# Fitting a nanobody to an acidic surface of VNG_1401C

Let's begin with an aspartate. It sat on a strand of our target, between an isoleucine and a glycine, with a glutamate just beyond each of them. That target was the UPF0179 protein VNG_1401C from Halobacterium salinarum, and the binder was a nanobody of 126 residues.

Here was the target's sequence: MPITLLGPRLADPGTEFVYHGPADDCEGCPYRQQCLNLTEGVRYEVTDVREGGQVLDCAVHDEGAVAVDVEPTTIPATVPSKGAYAGSKGKLAGPCPHTECPSHEFCEPAGASFDTEYQIAEIDGEPPHDHCALDRDLTLVEFAPAER

And here was the starting nanobody: AVQLQASGGGFVQPGGSLRLSCAASGFSSSSSSMGWFRQAPGKEREFVSAISRYGISTYYADSVKGRFTISRDNSKNTVYLQMNSLRAEDTATYYCARIRLRFPGSLISESDVDVWGQGTQVTVSS

Predicted complex (target, then binder):
Amino acid sequence: MPITLLGPRLADPGTEFVYHGPADDCEGCPYRQQCLNLTEGVRYEVTDVREGGQVLDCAVHDEGAVAVDVEPTTIPATVPSKGAYAGSKGKLAGPCPHTECPSHEFCEPAGASFDTEYQIAEIDGEPPHDHCALDRDLTLVEFAPAER
Amino acid sequence: AVQLQASGGGFVQPGGSLRLSCAASGFSSSSSSMGWFRQAPGKEREFVSAISRYGISTYYADSVKGRFTISRDNSKNTVYLQMNSLRAEDTATYYCARIRLRFPGSLISESDVDVWGQGTQVTVSS
């Protein structure tokens, strides 16, 4: 189970975040290995807080850092409904110019590429839009956690 | 440790109402589909209701549709089952569950559950 360092505000079980890579200031940090243990672009969930939430000195986090256990979590995404079930593979349906659509964040999710086929880990059901402006038939799913 | 704590059961007359609560610990309830099953004496445990990870989709067994409402409060890491118009046939132990949906719009069964809560008793008697 990977361990990483988060600011105290994020160090609660259930917090999710997308890892964007190390900050420049991390190069001098004595805990750099924990900061670099994650895969860039992957969504993680905090599963436990280490050592009672002891705050450590860290150059990146102004209020220090707390050691936490994390694990990769799924990426919520819309896919074409045809063939969408747990255990199948799916791809994003393609980009969408309608940024005001309530589903847009699932049609262009952070951490997923339009060119990549993903294992579908779970079905979430109907997406939040009433009607897709591109006339797509979409299902909200969870793509399996990415691997490096 | 991952745990689900169900509460809110009790004795109620037919036509009455109860609200069950399921508090999650060791994970965010918003990171999974959640639901309720029930088991009457001498019967198999059956699906009652579920709510999807983001609260967009709700699912109900035909026997409770229109009378029960599932909801979630992510700030309290809790899922609720509002049970109205209760009938004697609703008498059962109610179990909160973390559910992994496999198919869109399909039946939800015990095989879709990866975490069970402790049961809470609901008794509906005239």

Structures and binding effects alike were computed, not measured. Residues were numbered consecutively along each chain, without an antibody scheme. The starting design, which had no reliable placement on the target, served as the first running best, and each mutant was built on the running best of the moment.

## 1. Phe103Val and Ile108Pro

The mutant with Phe103Val and Ile108Pro was predicted to bind worse than the start. Both changes lay in CDR3, the nanobody's third binding loop, where one removed an aromatic ring and the other restricted the backbone. Neither design settled convincingly on the target, so contacts offered no explanation, and the start stayed.

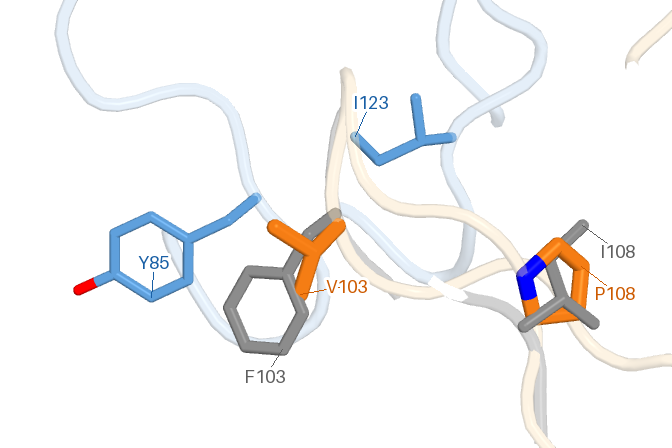
Phe103Val and Ile108Pro, with old side chains in gray, new ones in orange, and target residues Tyr85 and Ile123 in blue. Only one of the repeated predictions is pictured each time, with dashes for its possible hydrogen bonds; the text counts only contacts that most of the models share.

## 2. Ile99Val and Phe103Gly

Modelling Ile99Val with Phe103Gly suggested poorer binding. This pair trimmed CDR3, shortening one side chain and removing another altogether. Glycine can loosen a loop, but without a dependable pose we couldn't tell whether that mattered. Neither change was kept.

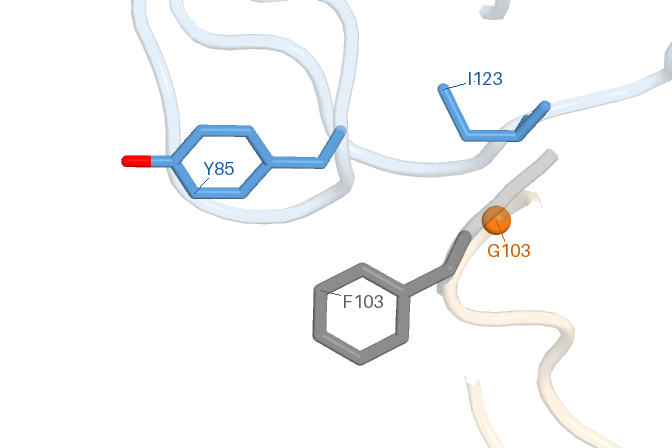
Phe103Gly, shown with target residues Tyr85 and Ile123.

## 3. Ser28Asp, Tyr54Leu, Arg102Ile and Pro104Val

With Ser28Asp, Tyr54Leu, Arg102Ile and Pro104Val, the nanobody ranked below the running best in predicted binding. The changes spanned all three loops, adding a negative charge and removing a positive one. That might have suited an acidic target poorly, but the placement remained too uncertain to say, and all four were dropped.

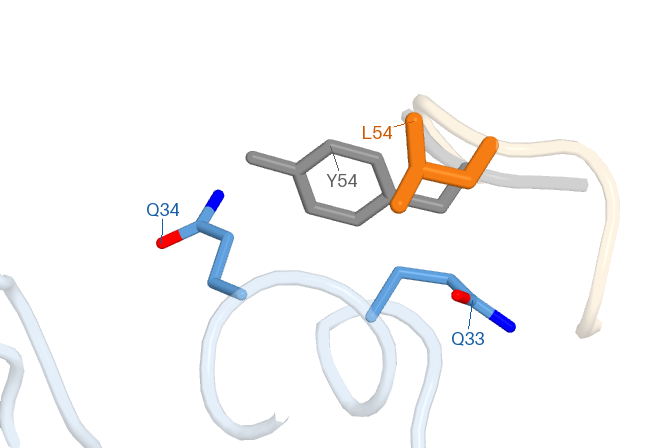
Tyr54Leu with target residues Gln33 and Gln34, the old binder laid onto the new pose.

## 4. Ser28Arg, Tyr54Arg, Pro104Gly and Asp114Asn

Ser28Arg, Tyr54Arg, Pro104Gly and Asp114Asn together made for a weaker predicted binder. Notice that the charge moved the other way this time, with two arginines added and an aspartate neutralized. Still no clear pose emerged, so extra positive charge was not enough in this combination. The start remained the running best.

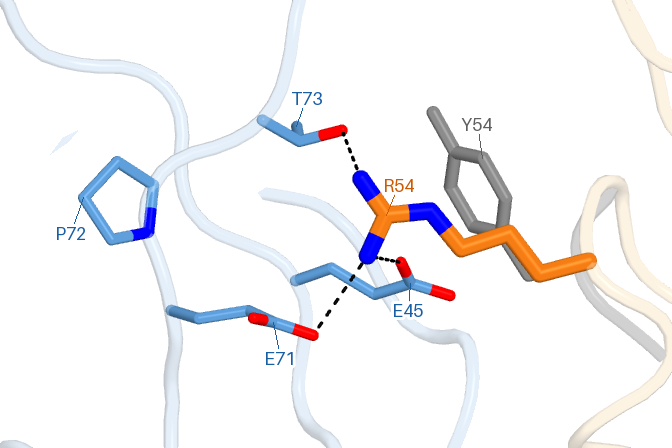
Tyr54Arg with target residues Glu45, Glu71, Pro72 and Thr73, the old binder superimposed on the new pose.

## 5. Ser28Thr, Tyr54Arg, Ser106Tyr and Leu107Asn

Here's what Ser28Thr, Tyr54Arg, Ser106Tyr and Leu107Asn did: they lowered the computed affinity. All three loops changed again, and the nanobody again lacked a trustworthy position. We could not pin the loss on any one change, and the set was discarded.

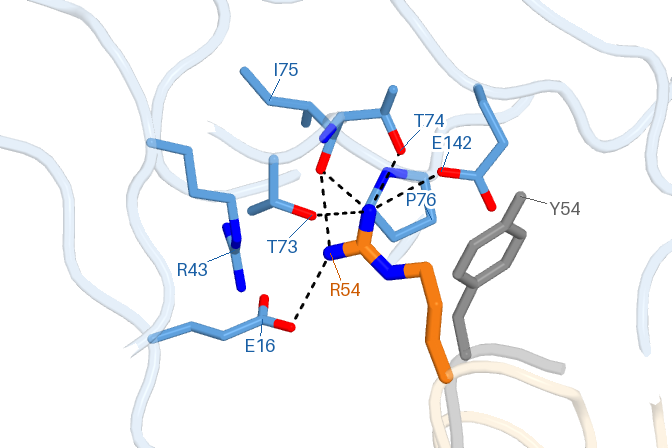
Tyr54Arg among target residues including Glu16, Arg43, Pro76 and Glu142, the old binder laid onto the new pose.

## 6. Ser28Thr

The Ser28Thr mutant was expected to bind worse than the running best. Threonine kept the hydroxyl at this CDR1 position and added a methyl group. Here the loss did belong to a single change, although no reliable contacts were available to explain it. The starting sequence still stood.

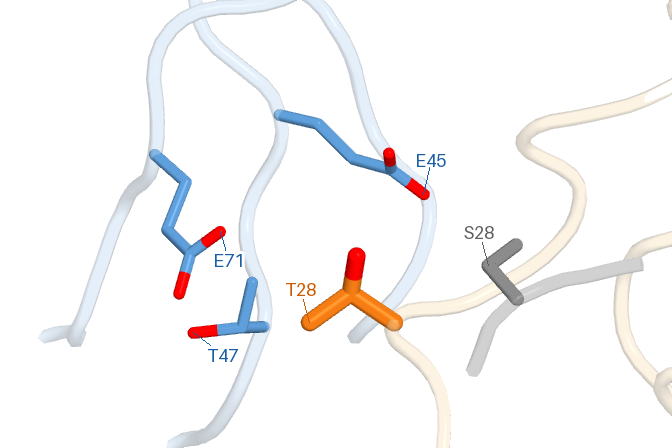
Ser28Thr with target residues Glu45, Thr47 and Glu71, the old binder overlaid on the new pose.

## 7. Ser57Asn

The calculation for Ser57Asn suggested better binding, and for the first time we had a pose worth reading. In CDR2, the new Asn57 hydrogen-bonded to the target's backbone at Asp124 and Glu126. It also bonded to the side chain of Asp124, our opening aspartate, and rested against the target's Gly125 and Glu126.

Why might asparagine have suited this spot? Its amide reaches farther than serine's hydroxyl and can both donate and accept hydrogen bonds, a plausible match for exposed backbone beside a carboxylate. This mutant became the running best.

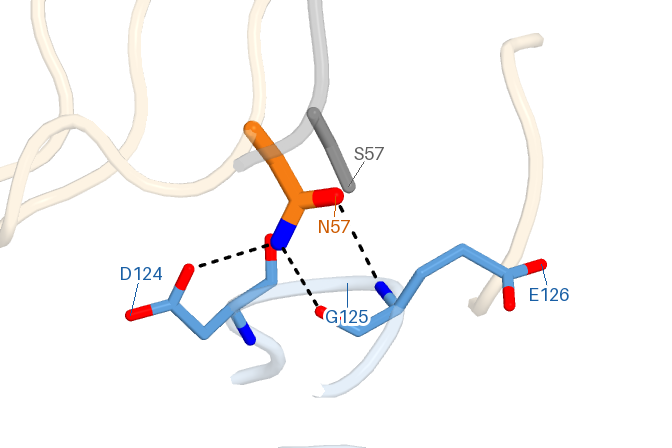
Ser57Asn, shown with target residues Asp124, Gly125 and Glu126.

## 8. Ser28Val

With Ser28Val, the nanobody rose above the running best in predicted binding. Its Ser28 had hydrogen-bonded to the target's Glu45, whereas valine only grazed the target's Glu71. Elsewhere, the binder's Ser52 and Asn57 lost their hydrogen bonds to the side chain of target Asp124, though Asn57 kept its hold on the backbone.

So the contacts did not explain the gain. Nor was shape an obvious answer, since the similarly shaped threonine had fared worse in the starting design. Val28 was carried forward alongside Asn57.

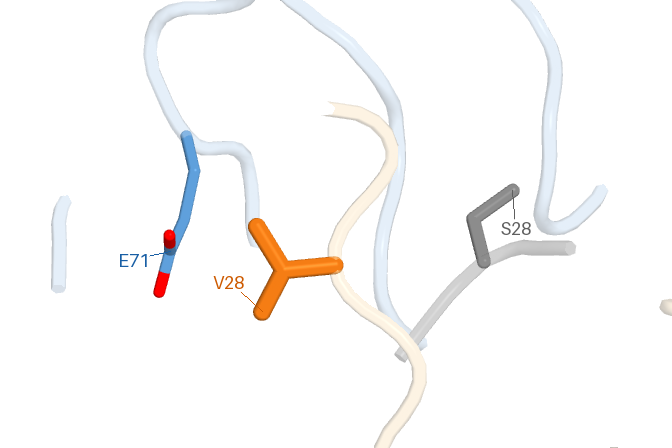
Ser28Val with target residue Glu71, the old binder laid onto the new pose.

## 9. Tyr54Arg, Asn57Ser, Ile99Val and Arg102Ser

Tyr54Arg, Asn57Ser, Ile99Val and Arg102Ser rendered the nanobody a weaker binder in the prediction. Its Tyr54 had hydrogen-bonded to target Glu16 and leaned on target Pro76. Arginine formed salt bridges with the target's Glu16 and Glu142 and hydrogen-bonded to its Thr74, but also approached its positively charged Arg43. Meanwhile the binder's neighbouring Arg53 gave up those same glutamates for target Glu122, so the bridges had largely changed hands.

The binder's Ser57 still bonded to the target backbone but packed less widely than asparagine. Ser102 kept a backbone bond to target Ala86 while losing the packing there, and position 99 stayed marginal. Binder Leu101 also came off target Ile123, although Pro104 gained contact with target Ala84 and Tyr85. Lost packing may have outweighed the gains, but no change was isolated, and the running best stayed.

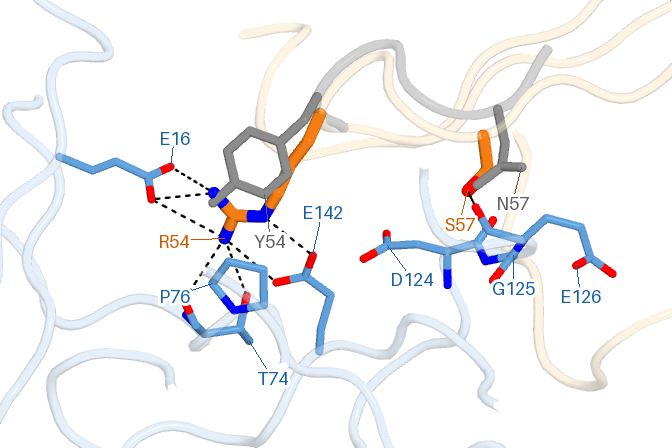
Tyr54Arg and Asn57Ser with target residues Glu16, Thr74, Pro76, Asp124, Gly125, Glu126 and Glu142.

## 10. Phe103Leu

What Phe103Leu did was lower the predicted affinity. Both side chains lay against the target's Tyr85, and the mutant even gained CDR1 contacts, through Phe27 with target Thr47 and Glu71 and through Ser29 with Glu71. One reasonable inference was that a flat aromatic ring fitted against the tyrosine better than a branched chain did. Phenylalanine was retained.

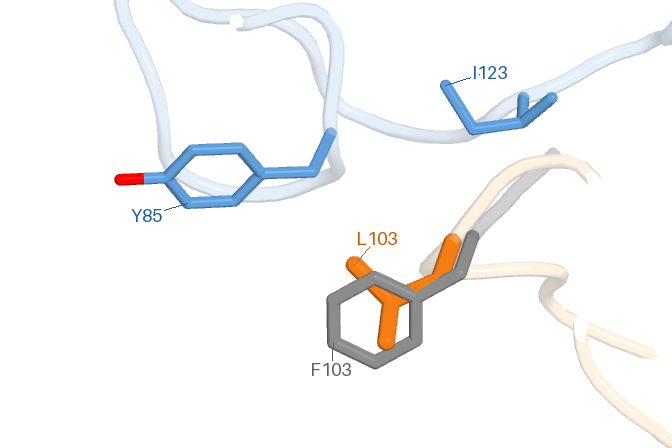
Phe103Leu, shown with target residues Tyr85 and Ile123.

## 11. Val28Ser, Asn57Ser, Ile99Leu and Ile108Pro

The mutant carrying Val28Ser, Asn57Ser, Ile99Leu and Ile108Pro was predicted to bind far worse, and it no longer had a credible placement. Beforehand, the binder's Val28 and Ile99 had only brushed the target and Ile108 had made no lasting contact, while Asn57 had gripped the target from Asp124 to Glu126. Losing asparagine was therefore the natural suspect. But both earlier gains were undone here alongside two other changes, so the blame could not be divided. The mutant was set aside.

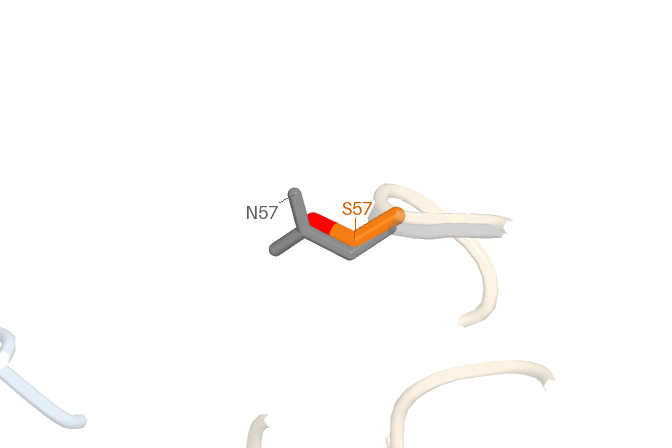
Asn57Ser, with the old binder laid onto the new pose and no target residue near enough to draw.

## 12. Tyr54Arg and Arg100Val

Modelling Tyr54Arg with Arg100Val pointed to poorer binding. The nanobody sat differently on the target. Position 54 traded tyrosine's contacts with target Glu16 and Pro76 for salt bridges to Glu16 and Glu45, and position 100, which had skimmed target Glu122, now lay against target Val18. Favourable charge pairs apparently did not make this other arrangement a better one, and the running best was unchanged.

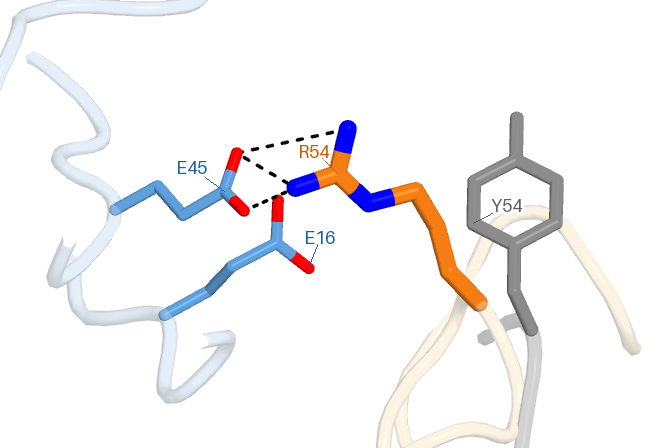
Tyr54Arg with target residues Glu16 and Glu45, the old binder superimposed on the new pose.

## 13. Tyr54Arg, Ile99Val, Arg100Val and Phe103Tyr

With Tyr54Arg, Ile99Val, Arg100Val and Phe103Tyr, the nanobody ranked above the running best in computed binding. Arg54 replaced tyrosine's hydrogen bond with salt bridges to target Glu16 and Glu142, and it kept the packing on target Pro76 despite the nearby charge of target Arg43. Tyr103 preserved an aromatic ring against target Tyr85. Val99 lost isoleucine's faint contact with target Glu122, and Val100 only just reached target Ala121 and Glu122.

Compare this with the previous mutant. Adding Ile99Val and Phe103Tyr turned a loss into a gain, perhaps by favouring a CDR3 shape that suited the established pose. We couldn't separate their contributions, and all four changes went forward.

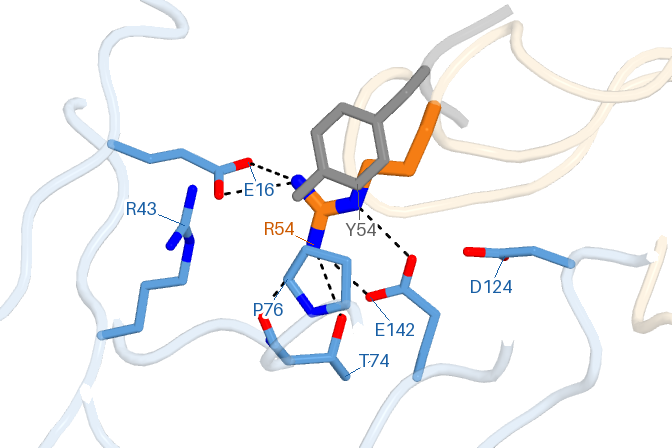
Tyr54Arg with target residues Glu16, Arg43, Thr74, Pro76, Asp124 and Glu142.

## 14. Asn57Gly

Asn57Gly left the nanobody a far weaker predicted binder than the running best. Glycine managed a backbone-to-backbone hydrogen bond with target Asp124, but the bond to Glu126 and the packing along that stretch disappeared. The effects spread: binder Arg54 lost its bridge to target Glu16 and moved away from target Arg43, and binder Ile56 left target Phe106. New contacts from binder Phe27 to the target's Pro13, Gly14 and Glu45 did not compensate.

Because this change came alone, it was good evidence that the asparagine side chain helped hold CDR2 in place. Asn57 stayed.

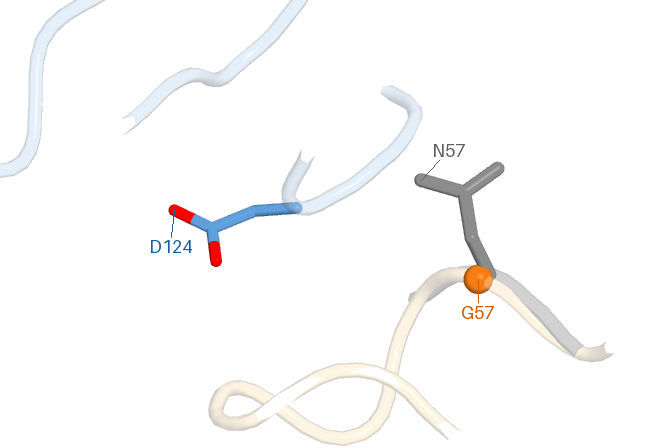
Asn57Gly with target residue Asp124, the old binder overlaid on the new pose.

## 15. Leu107Asn and Ile108Pro

Here's what Leu107Asn and Ile108Pro did: they raised the predicted affinity. Neither CDR3 position touched the target consistently, before or after, so direct contacts gave no reason. An effect on loop shape was possible, but it may have depended on context, since each change had appeared in earlier losing combinations. Both were kept.

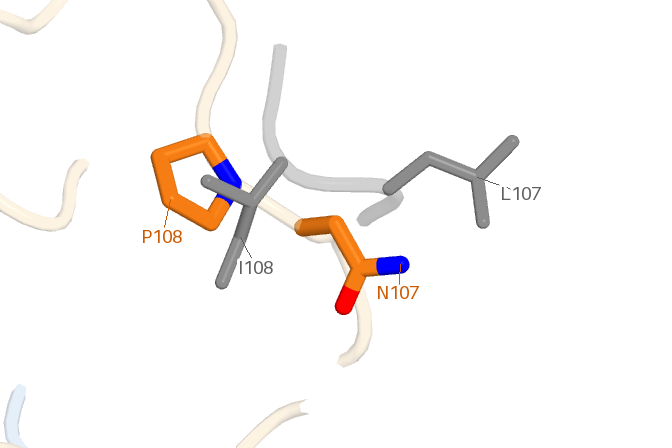
Leu107Asn and Ile108Pro, with no target residue close enough to be shown.

## What the predictions favoured

That mutant was the best overall, with far better predicted binding than the start and an interface modelled with moderate confidence. It carried Ser28Val, Tyr54Arg, Ser57Asn, Ile99Val, Arg100Val, Phe103Tyr, Leu107Asn and Ile108Pro.

Here was its sequence: AVQLQASGGGFVQPGGSLRLSCAASGFVSSSSSMGWFRQAPGKEREFVSAISRRGINTYYADSVKGRFTISRDNSKNTVYLQMNSLRAEDTATYYCARVVLRYPGSNPSESDVDVWGQGTQVTVSS

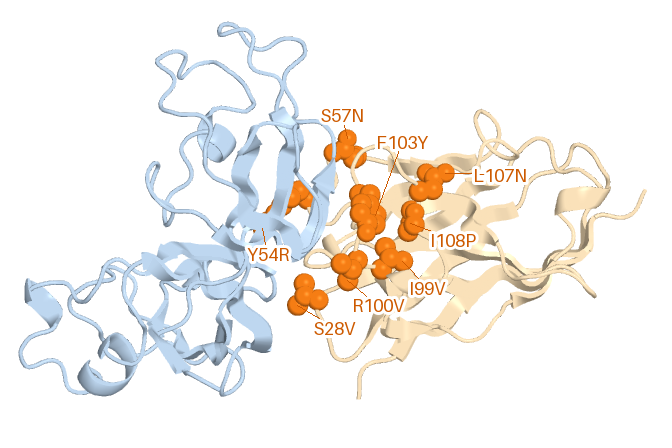
The whole final complex, with the target in pale blue, the binder in pale orange, and side chains that differ from the start as orange spheres.

So what did this target want? Above all, the predictions favoured asparagine at binder position 57, hydrogen-bonding and packing along the target from Asp124 to Glu126. In the final model the binder's Ser52, Arg54 and Tyr59 also bonded to Asp124, while Ile56 lay against target Phe106 and Pro128. Arginines at binder positions 53 and 54 met the acidic patch of target Glu16 and Glu142, although Arg54 came through in only one combination and was never tested alone.

In CDR3, the predictions favoured an aromatic ring at position 103 against target Tyr85. Around it, the backbones of binder Leu101 and Arg102 paired with those of target Ile123 and Ala86, and Pro104 nestled among target Ala84, Tyr85, Ile123 and Thr139. In CDR1 they preferred valine at position 28, which ended up against target Pro13.

What they argued against was shrinking position 57 to serine or glycine, giving up the ring at 103, and counting on added salt bridges without checking that the rest of the interface had stayed in place.